# Editing a minibinder against N(4)-acetylcytidine amidohydrolase

The binder covers a mixed surface of *Pasteurella multocida* N(4)-acetylcytidine amidohydrolase: a strand that offers backbone hydrogen bonds, loops carrying acidic and aromatic residues, and a largely hydrophobic helix face. The binder is an 86-residue miniprotein that meets this surface with its strands, a loop and mainly its first helix.

Target sequence: MDSNKITFFTRFEQDILAGRKTITIRDKSESSFQPNQILAVYTNETDRFFANIKVLSVTPIHFEALSEAHAQQENMTLPELRQVIKEIYPQEDCFWVIAFELVD

Starting binder: GNYEFKFRYRVFEDDEYIGVKLIVEIFDLDTGEEYYFVVKVRRDKKTGEVEKINDSVDDQVAQRGVVSAEDIKEFYRKAEELVREQ

A model of the two together, with the target as the first chain:
């Protein structure tokens, strides 16, 4: 069972607090969050709490369904995104898009 | 670039798994800038099987400009070694 916690790198903190970053792509270890679940958000590097978010949806996506929209969010081309994902996650074909909103 | 890596780790645990979060501090020796990379692995307490925890594709992708694919493989190898020792 997933905890009520999630991490992001510190570089994303301001984007999350400003509402500019509202989705994240995760592997199966974080696939069990539920709509309306409240997550405490910590920095990945230092485990510092900085926000609460509410999960809006958790949507499975196959590697082959990665899109230009996903690549734009990652600030790269779709071929580059596919290559990077295969280099990091060579045996993973399924990922989860978690949509969320900041809560307070 | 010319980088130096320093490693720290934290152990985390629940009823089914023991895990290692490897925190890589990266120093750019030319500019003095500092970056971080994080990899996570877990070991199933019953089976002993070790797997990568890749809890943020976007976070891992964002760090690719600093670390190479080969560096990332080595970071995971080190994390797997640590979690097996737990």
């Amino acid at each position: 069972m997933d905890s009520n916690k999630i991490t992001f790198f510190t570089r994303f903190e301001q984007d999350i607090l400003a509402g500019r970053k509202t989705i994240t792509i995760r592997d199966k270890s974080e696939s069990s969050f539920q709509p309306n679940q409240i997550l405490a958000v910590y920095t990945n590097e230092t485990d510092r709490f900085f926000a609460n978010i509410k999960v809006l949806s958790v949507t499975p996506i196959h590697f082959e369904a990665l899109s230009e929209a996903h690549a734009q969010q990652e600030n790269m081309t779709l071929p580059e995104l596919r290559q990077v994902i295969k280099e990091i996650y060579p045996q993973e074909d399924c990922f989860w898009v978690i949509a969320f909103e900041l809560v307070d | 670039g010319n980088y130096e890596f320093k490693f720290r780790y934290r152990v985390f645990e629940d009823d089914e798994y023991i895990g290692v979060k490897l925190i890589v501090e990266i120093f750019d020796l030319d500019t003095g800038e500092e970056y971080y990379f994080v990899v996570k692995v877990r070991r199933d307490k019953k089976t002993g099987e070790v797997e990568k925890i890749n809890d943020s594709v976007d976070d891992q992708v964002a760090q690719r400009g600093v670390v190479s694919a080969e560096d990332i493989k080595e970071f995971y190898r080190k994390a797997e070694e640590l979690v097996r020792e737990q």

All structures and binding changes here are predictions, not measurements. Each candidate is made from, and compared with, the best design so far, called the template. Edits always refer to binder residues.

## 1. Asp55Trp

Binder loop residue Asp55 hydrogen-bonds to target Thr7 and, through its backbone, Arg26, but lies near the like-charged Glu30. With tryptophan, the modelled interaction gets stronger, and this candidate becomes the template. The indole rests against target Asp27, Ile85, Ile88, Tyr89 and Phe95. Hydrophobic burial and relief of charge repulsion probably both contribute.

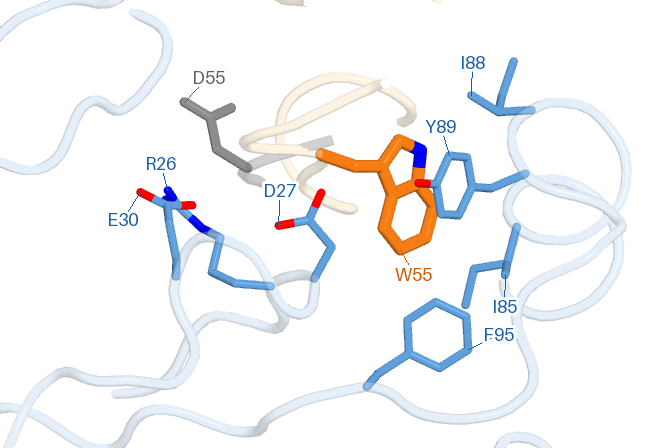
Asp55Trp, old side chain gray and new orange, with target residues including Glu30, Ile88 and Tyr89 in blue. Each close-up shows one of several predicted models, with close polar atoms joined by dashes; the text goes by what most predictions agree on, which may be fewer bonds.

## 2. Ile53Ser

Ile53, in the same binder loop, leans on target Ser29. Computed binding is essentially unchanged by serine, so the template stays. Ser53 only grazes target Asp27 and Ser29, suggesting that the isoleucine contact is worth little.

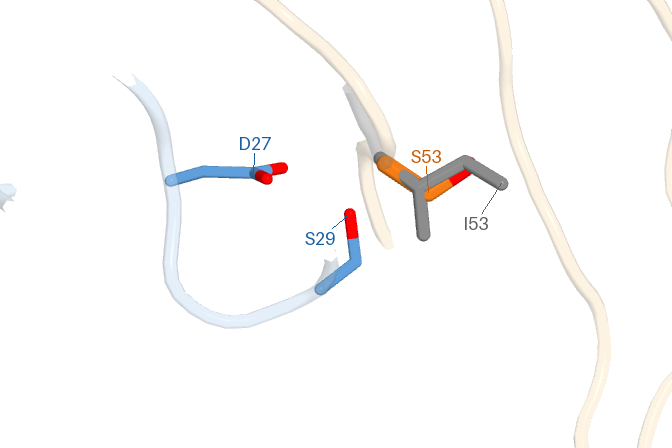
Ile53Ser beside target Asp27 and Ser29.

## 3. Asn54Gly, Trp55Leu, Gln60Tyr

In the binder loop, Asn54 hydrogen-bonds to target Asp27 and Ser29, and Trp55 covers the patch around Tyr89. First-helix Gln60 touches target Val84 and Ile88. The calculation shows no clear preference, and the edits are dropped. Gly54 keeps the backbone bonds, Leu55 covers less of the patch, and Tyr60 adds a hydrogen bond to target Glu87. Gains and losses may cancel.

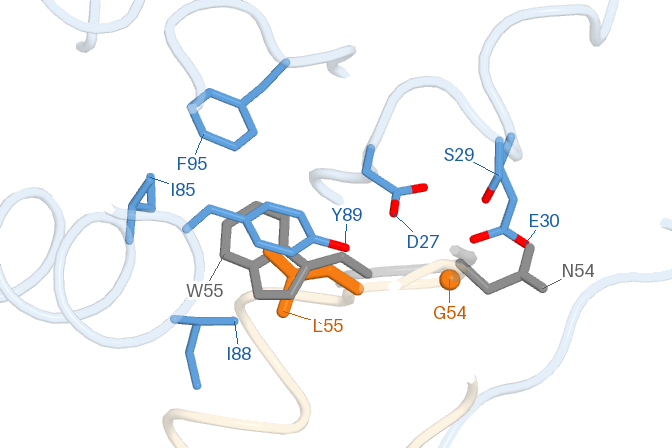
Trp55Leu and Asn54Gly with target Asp27, Ser29, Ile88 and Tyr89.

## 4. Phe37Ala, Trp55Leu, Gln60Tyr

Phe37, on the binder's third strand, only brushes target Phe9, while Trp55 and Gln60 both lie against target Ile88 and its neighbours. This combination is predicted to boost binding and becomes the template. Ala37 has no lasting target contact, Leu55 makes a backbone hydrogen bond to target Tyr89, and Tyr60 again bonds to Glu87. Relative to candidate 3, this design both gains Ala37 and retains Asn54, so no single edit earns the credit.

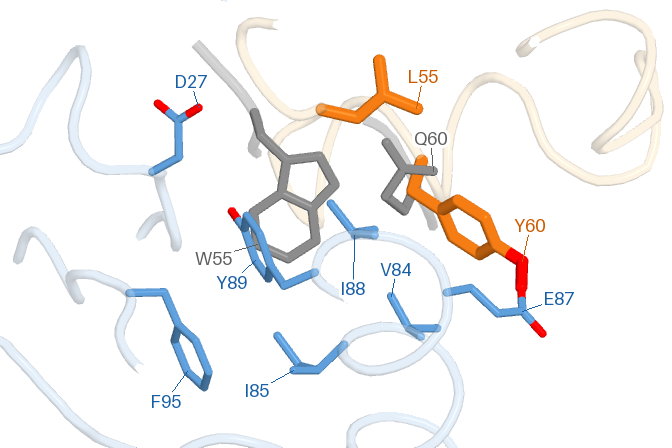
Trp55Leu and Gln60Tyr with target Val84, Glu87, Ile88 and Tyr89.

## 5. Lys21Asn, Asp58Trp, Asp59Lys

The binder's second-strand Lys21 bonds to target Asn44 and Asp47. In the first helix, Asp58 pairs with the target's own Lys21 and with Thr24, while Asp59 meets target Phe9 and Asn44. Computed binding goes down sharply, and the binder cannot be placed reliably. Lost salt bridges and hydrogen bonds are a plausible cause, though the edits cannot be separated.

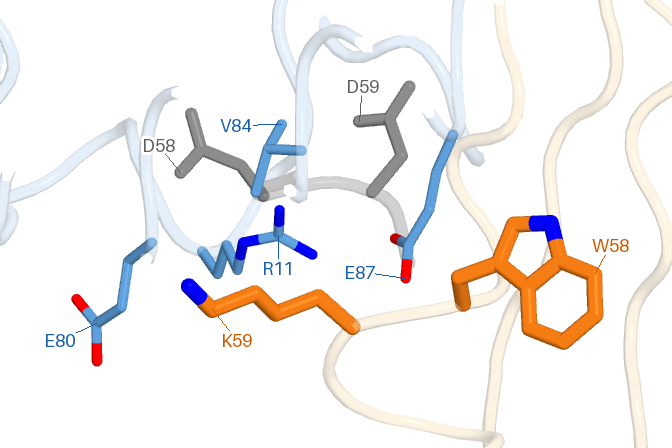
Asp58Trp and Asp59Lys, with the old binder overlaid on the new pose, near target Arg11, Glu80, Val84 and Glu87.

## 6. Ile53Ser

In the current template, loop residue Ile53 touches target Met1 and Ser29. Serine is favored by the calculation and is carried forward. It has only marginal contact with target Asp27 and Ser29, but binder Asn54 trades a hydrogen bond to Asp27 for bonds to Ser29 and Glu30, and binder Lys40 reaches target Asn44. The benefit seems indirect and, given candidate 2, dependent on the surrounding sequence.

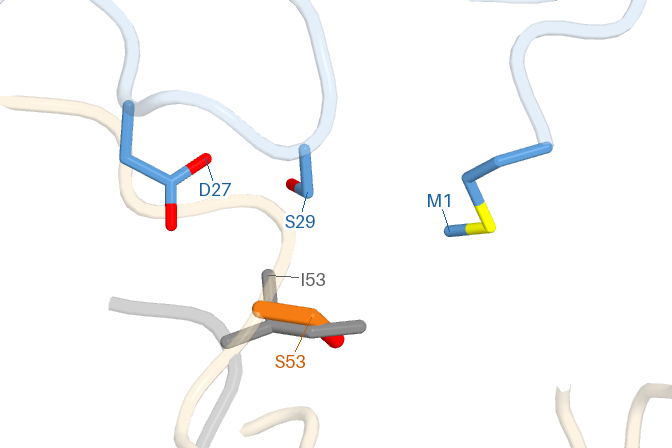
Ile53Ser with target Met1, Asp27 and Ser29.

## 7. Tyr36Phe, Asp58Glu, Gln63Met

Third-strand Tyr36 rests on target Glu45. In the first helix, Asp58 bonds to target Lys21 and Thr24, and Gln63 touches target Phe9. The modelled interaction gets weaker. All the new residues keep these partners, so their contacts do not explain the decline, although binder Leu55 loses its backbone pairing with target Asp27.

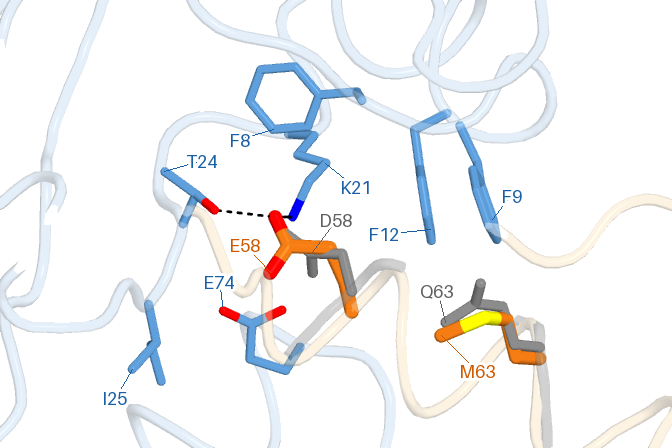
Asp58Glu and Gln63Met with target Phe9, Phe12, Lys21 and Thr24.

## 8. Leu55Phe

Loop residue Leu55 pairs backbones with target Asp27 and sits against Ile88 and Tyr89. With phenylalanine, computed binding holds level, and the template keeps leucine. The ring has the same partners, suggesting that this site accepts hydrophobic side chains of different shapes.

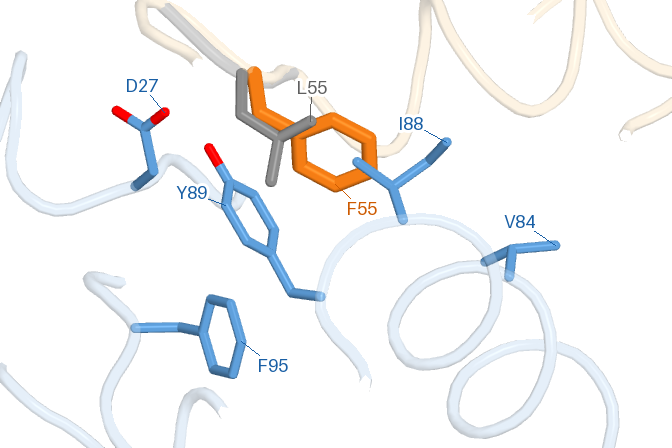
Leu55Phe with target Asp27, Ile88, Tyr89 and Phe95.

## 9. Val38Phe, Leu55Gln, Val57Ile

Third-strand Val38 contacts target Phe9 and Asn44, Leu55 covers target Ile88 and Tyr89, and first-helix Val57 pairs backbones with target Ile25. The set is strongly disfavored by the calculation, which finds no dependable binding arrangement. Added bulk at 38 and 57 or polarity at 55 could be responsible.

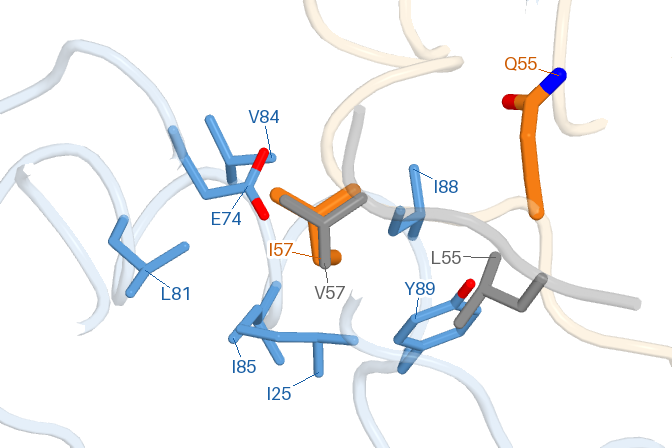
Val57Ile and Leu55Gln with target Ile25, Ile85, Ile88 and Tyr89.

## 10. Leu55Glu, Val57Ile, Gln63Met

Binder Leu55, Val57 and Gln63 lie against target Asp27, Ile25 and Phe9, respectively. Together, the edits are predicted to diminish binding. Ile57 and Met63 keep those partners, whereas Glu55 only skims the target around Asp27, Glu30 and Tyr89. An acid among acids is the likeliest problem, though it is not tested alone here.

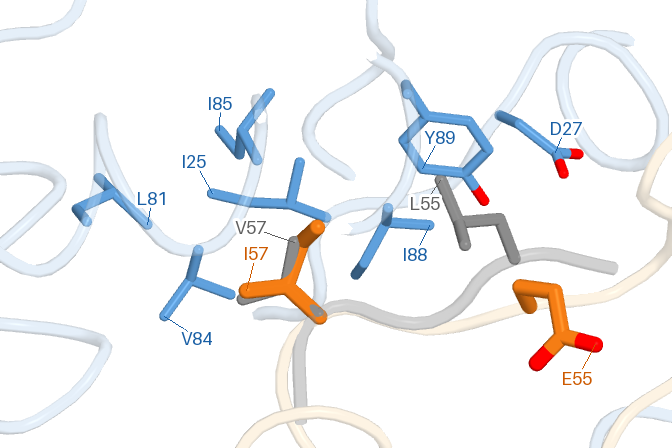
Val57Ile and Leu55Glu with target Ile25, Asp27, Ile85 and Tyr89.

## 11. Ala37Val

Ala37, on the third strand, scarcely reaches target Phe9. With valine, computed binding goes down. Val37 makes no consistent target contact, but the binder shifts and its Lys21 lets go of target Asn44 and Asp47. The effect is probably indirect, and the contacts do not reveal its origin.

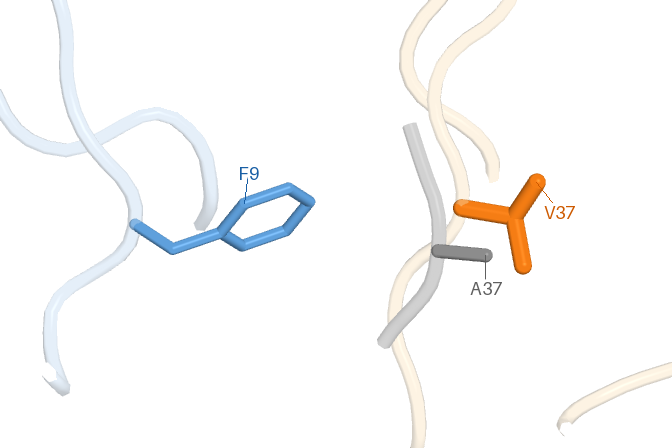
Ala37Val with target Phe9.

## 12. Glu34Val, Tyr35His, Ser53Val

Third-strand Glu34 and Tyr35 have no regular target partners, and loop residue Ser53 just grazes target Asp27 and Ser29. The modelled interaction gets much weaker, leaving the binder's placement uncertain. Direct contacts offer no explanation; the binder's sheet or loop may be disturbed.

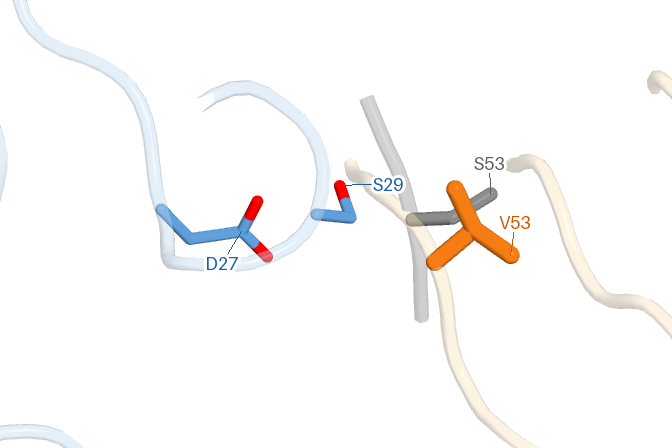
Ser53Val with target Asp27 and Ser29.

## 13. Asn54Gln

Loop residue Asn54 hydrogen-bonds to target Glu30 and, through its backbone, to Asp27 and Ser29. Lengthening it by one methylene is predicted to diminish binding greatly. Gln54 loses these bonds and lies against target Tyr89, while binder Lys40 releases target Thr7 and Asn44. Since glycine keeps the backbone bonds in candidate 3, the extra length probably does not fit.

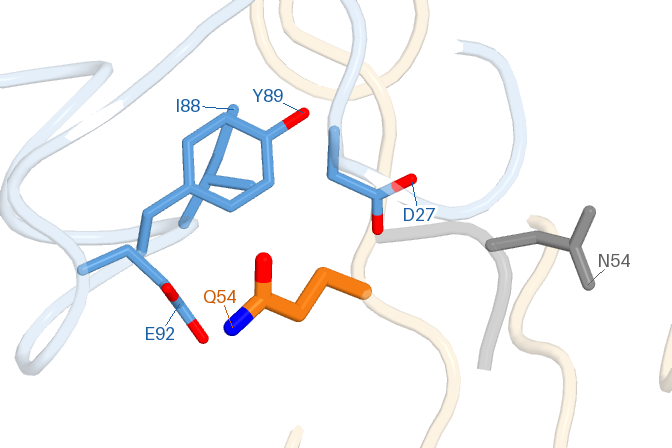
Asn54Gln, with the old binder overlaid on the new pose, near target Asp27, Ile88, Tyr89 and Glu92.

## 14. Tyr60Met

First-helix Tyr60 lies across target Val84, Glu87 and Ile88, hydrogen-bonding to Glu87. Predicted binding stays about the same, and tyrosine is retained. Met60 settles against target Ile85, Ile88 and Tyr89, so nonpolar contact can apparently stand in for the ring and its hydrogen bond.

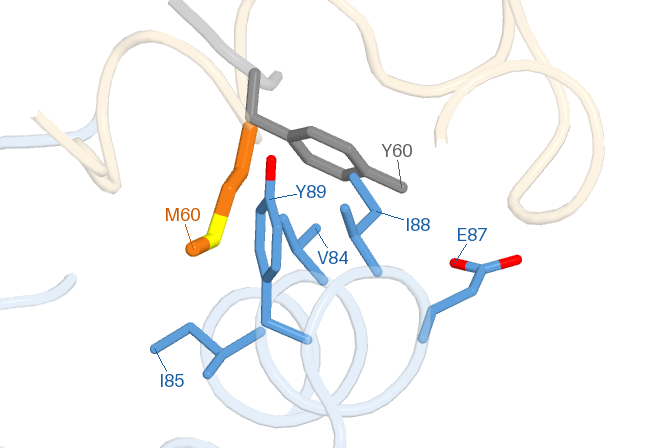
Tyr60Met with target Val84, Ile85, Glu87, Ile88 and Tyr89.

## 15. Leu55Asp

This edit restores the starting residue where binder Leu55 meets target Asp27, Ile88 and Tyr89. Computed binding goes down steeply. Asp55 is left with just a backbone hydrogen bond to Tyr89. The likely costs are lost hydrophobic contact and a negative charge beside the target's acidic loop, consistent with candidates 1 and 10.

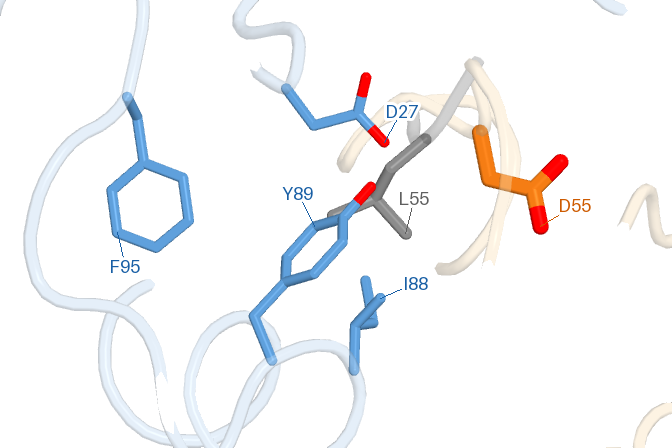
Leu55Asp with target Asp27, Ile88, Tyr89 and Phe95.

## 16. Val38Phe, Arg42Glu, Val61Ile

On the third strand, Val38 touches target Phe9 and Asn44, and Arg42 touches target Ser29. First-helix Val61 meets target Met76 and Val84. The candidate is heavily disfavored by the calculation. Phe38 and Ile61 keep their partners, but Glu42 nearly loses contact, and binder Lys21 gives up its salt bridge to target Asp47. Crowding or the charge reversal could be at fault.

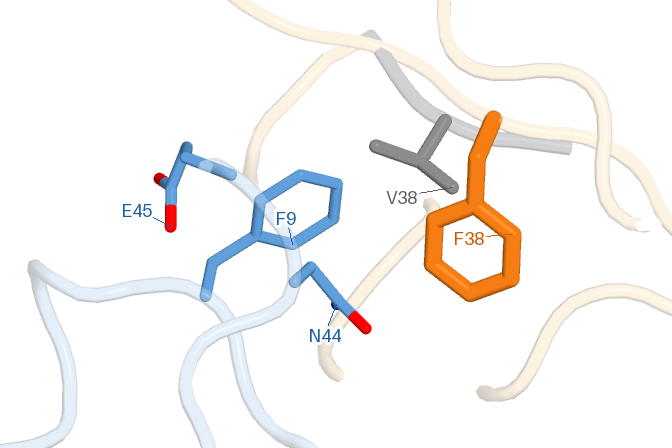
Val38Phe with target Phe9, Asn44 and Glu45.

## 17. Asp59Met

First-helix Asp59 sits against target Phe8 and Phe9, hydrogen-bonding to the Phe9 backbone and to Asn44. With methionine, the modelled interaction gets far weaker. The binder moves, bringing Met59 onto target Met76, Leu81 and Val84 and breaking the backbone pairing of binder Leu55 with target Asp27. The aspartate's hydrogen bonds probably help hold the binder in register.

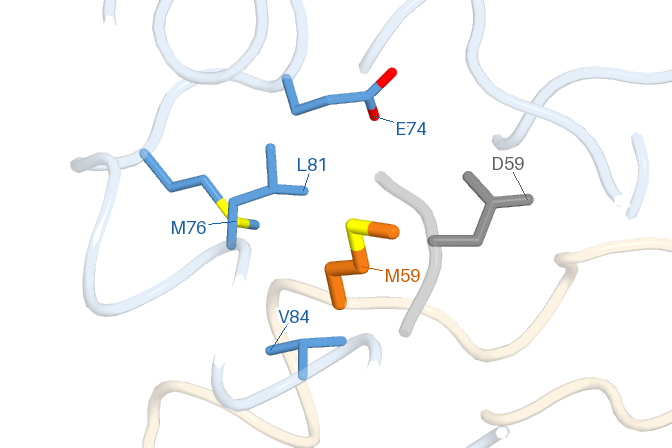
Asp59Met, with the old binder overlaid on the new pose, near target Glu74, Met76, Leu81 and Val84.

## The resulting design

Candidate 6 is the best overall, carrying Phe37Ala, Ile53Ser, Asp55Leu and Gln60Tyr. Its computed binding is far stronger than the starting binder's, and its interface is predicted with confidence.

Final binder: GNYEFKFRYRVFEDDEYIGVKLIVEIFDLDTGEEYYAVVKVRRDKKTGEVEKSNLSVDDYVAQRGVVSAEDIKEFYRKAEELVREQ

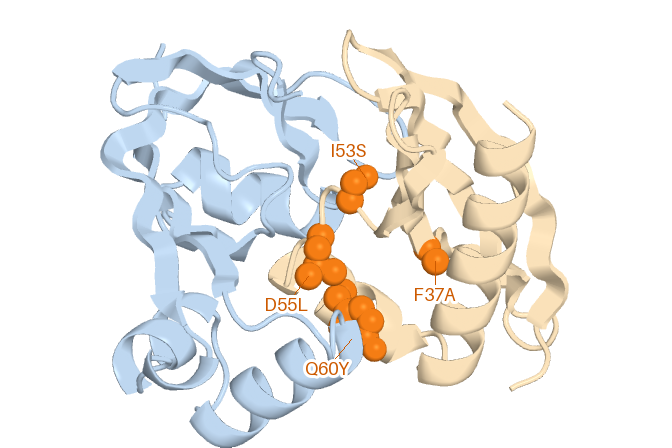
The final complex, target pale blue and binder pale orange, with side chains that differ from the start as orange spheres.

## What this target wants

The predictions favor an interface centred on binder positions 54 to 60, with backbone bonds to target Ile25, Asp27 and Ser29. Position 55 does best with a hydrophobic side chain (leucine, phenylalanine or tryptophan) against target Ile88 and Tyr89, and position 60 accepts tyrosine or methionine against the target helix. Short polar residues are preferred at 54 (asparagine) and 59 (aspartate). Small residues at 37 and 53 suit the final design despite making little contact.

Evidence from combined edits, which is less certain, supports keeping binder Lys21 and Asp58 for their salt bridges, along with Val38 and Arg42. The calculations argue most clearly against an acid at 55, a longer amide at 54, and trading the hydrogen bonds of Asp59 for nonpolar bulk.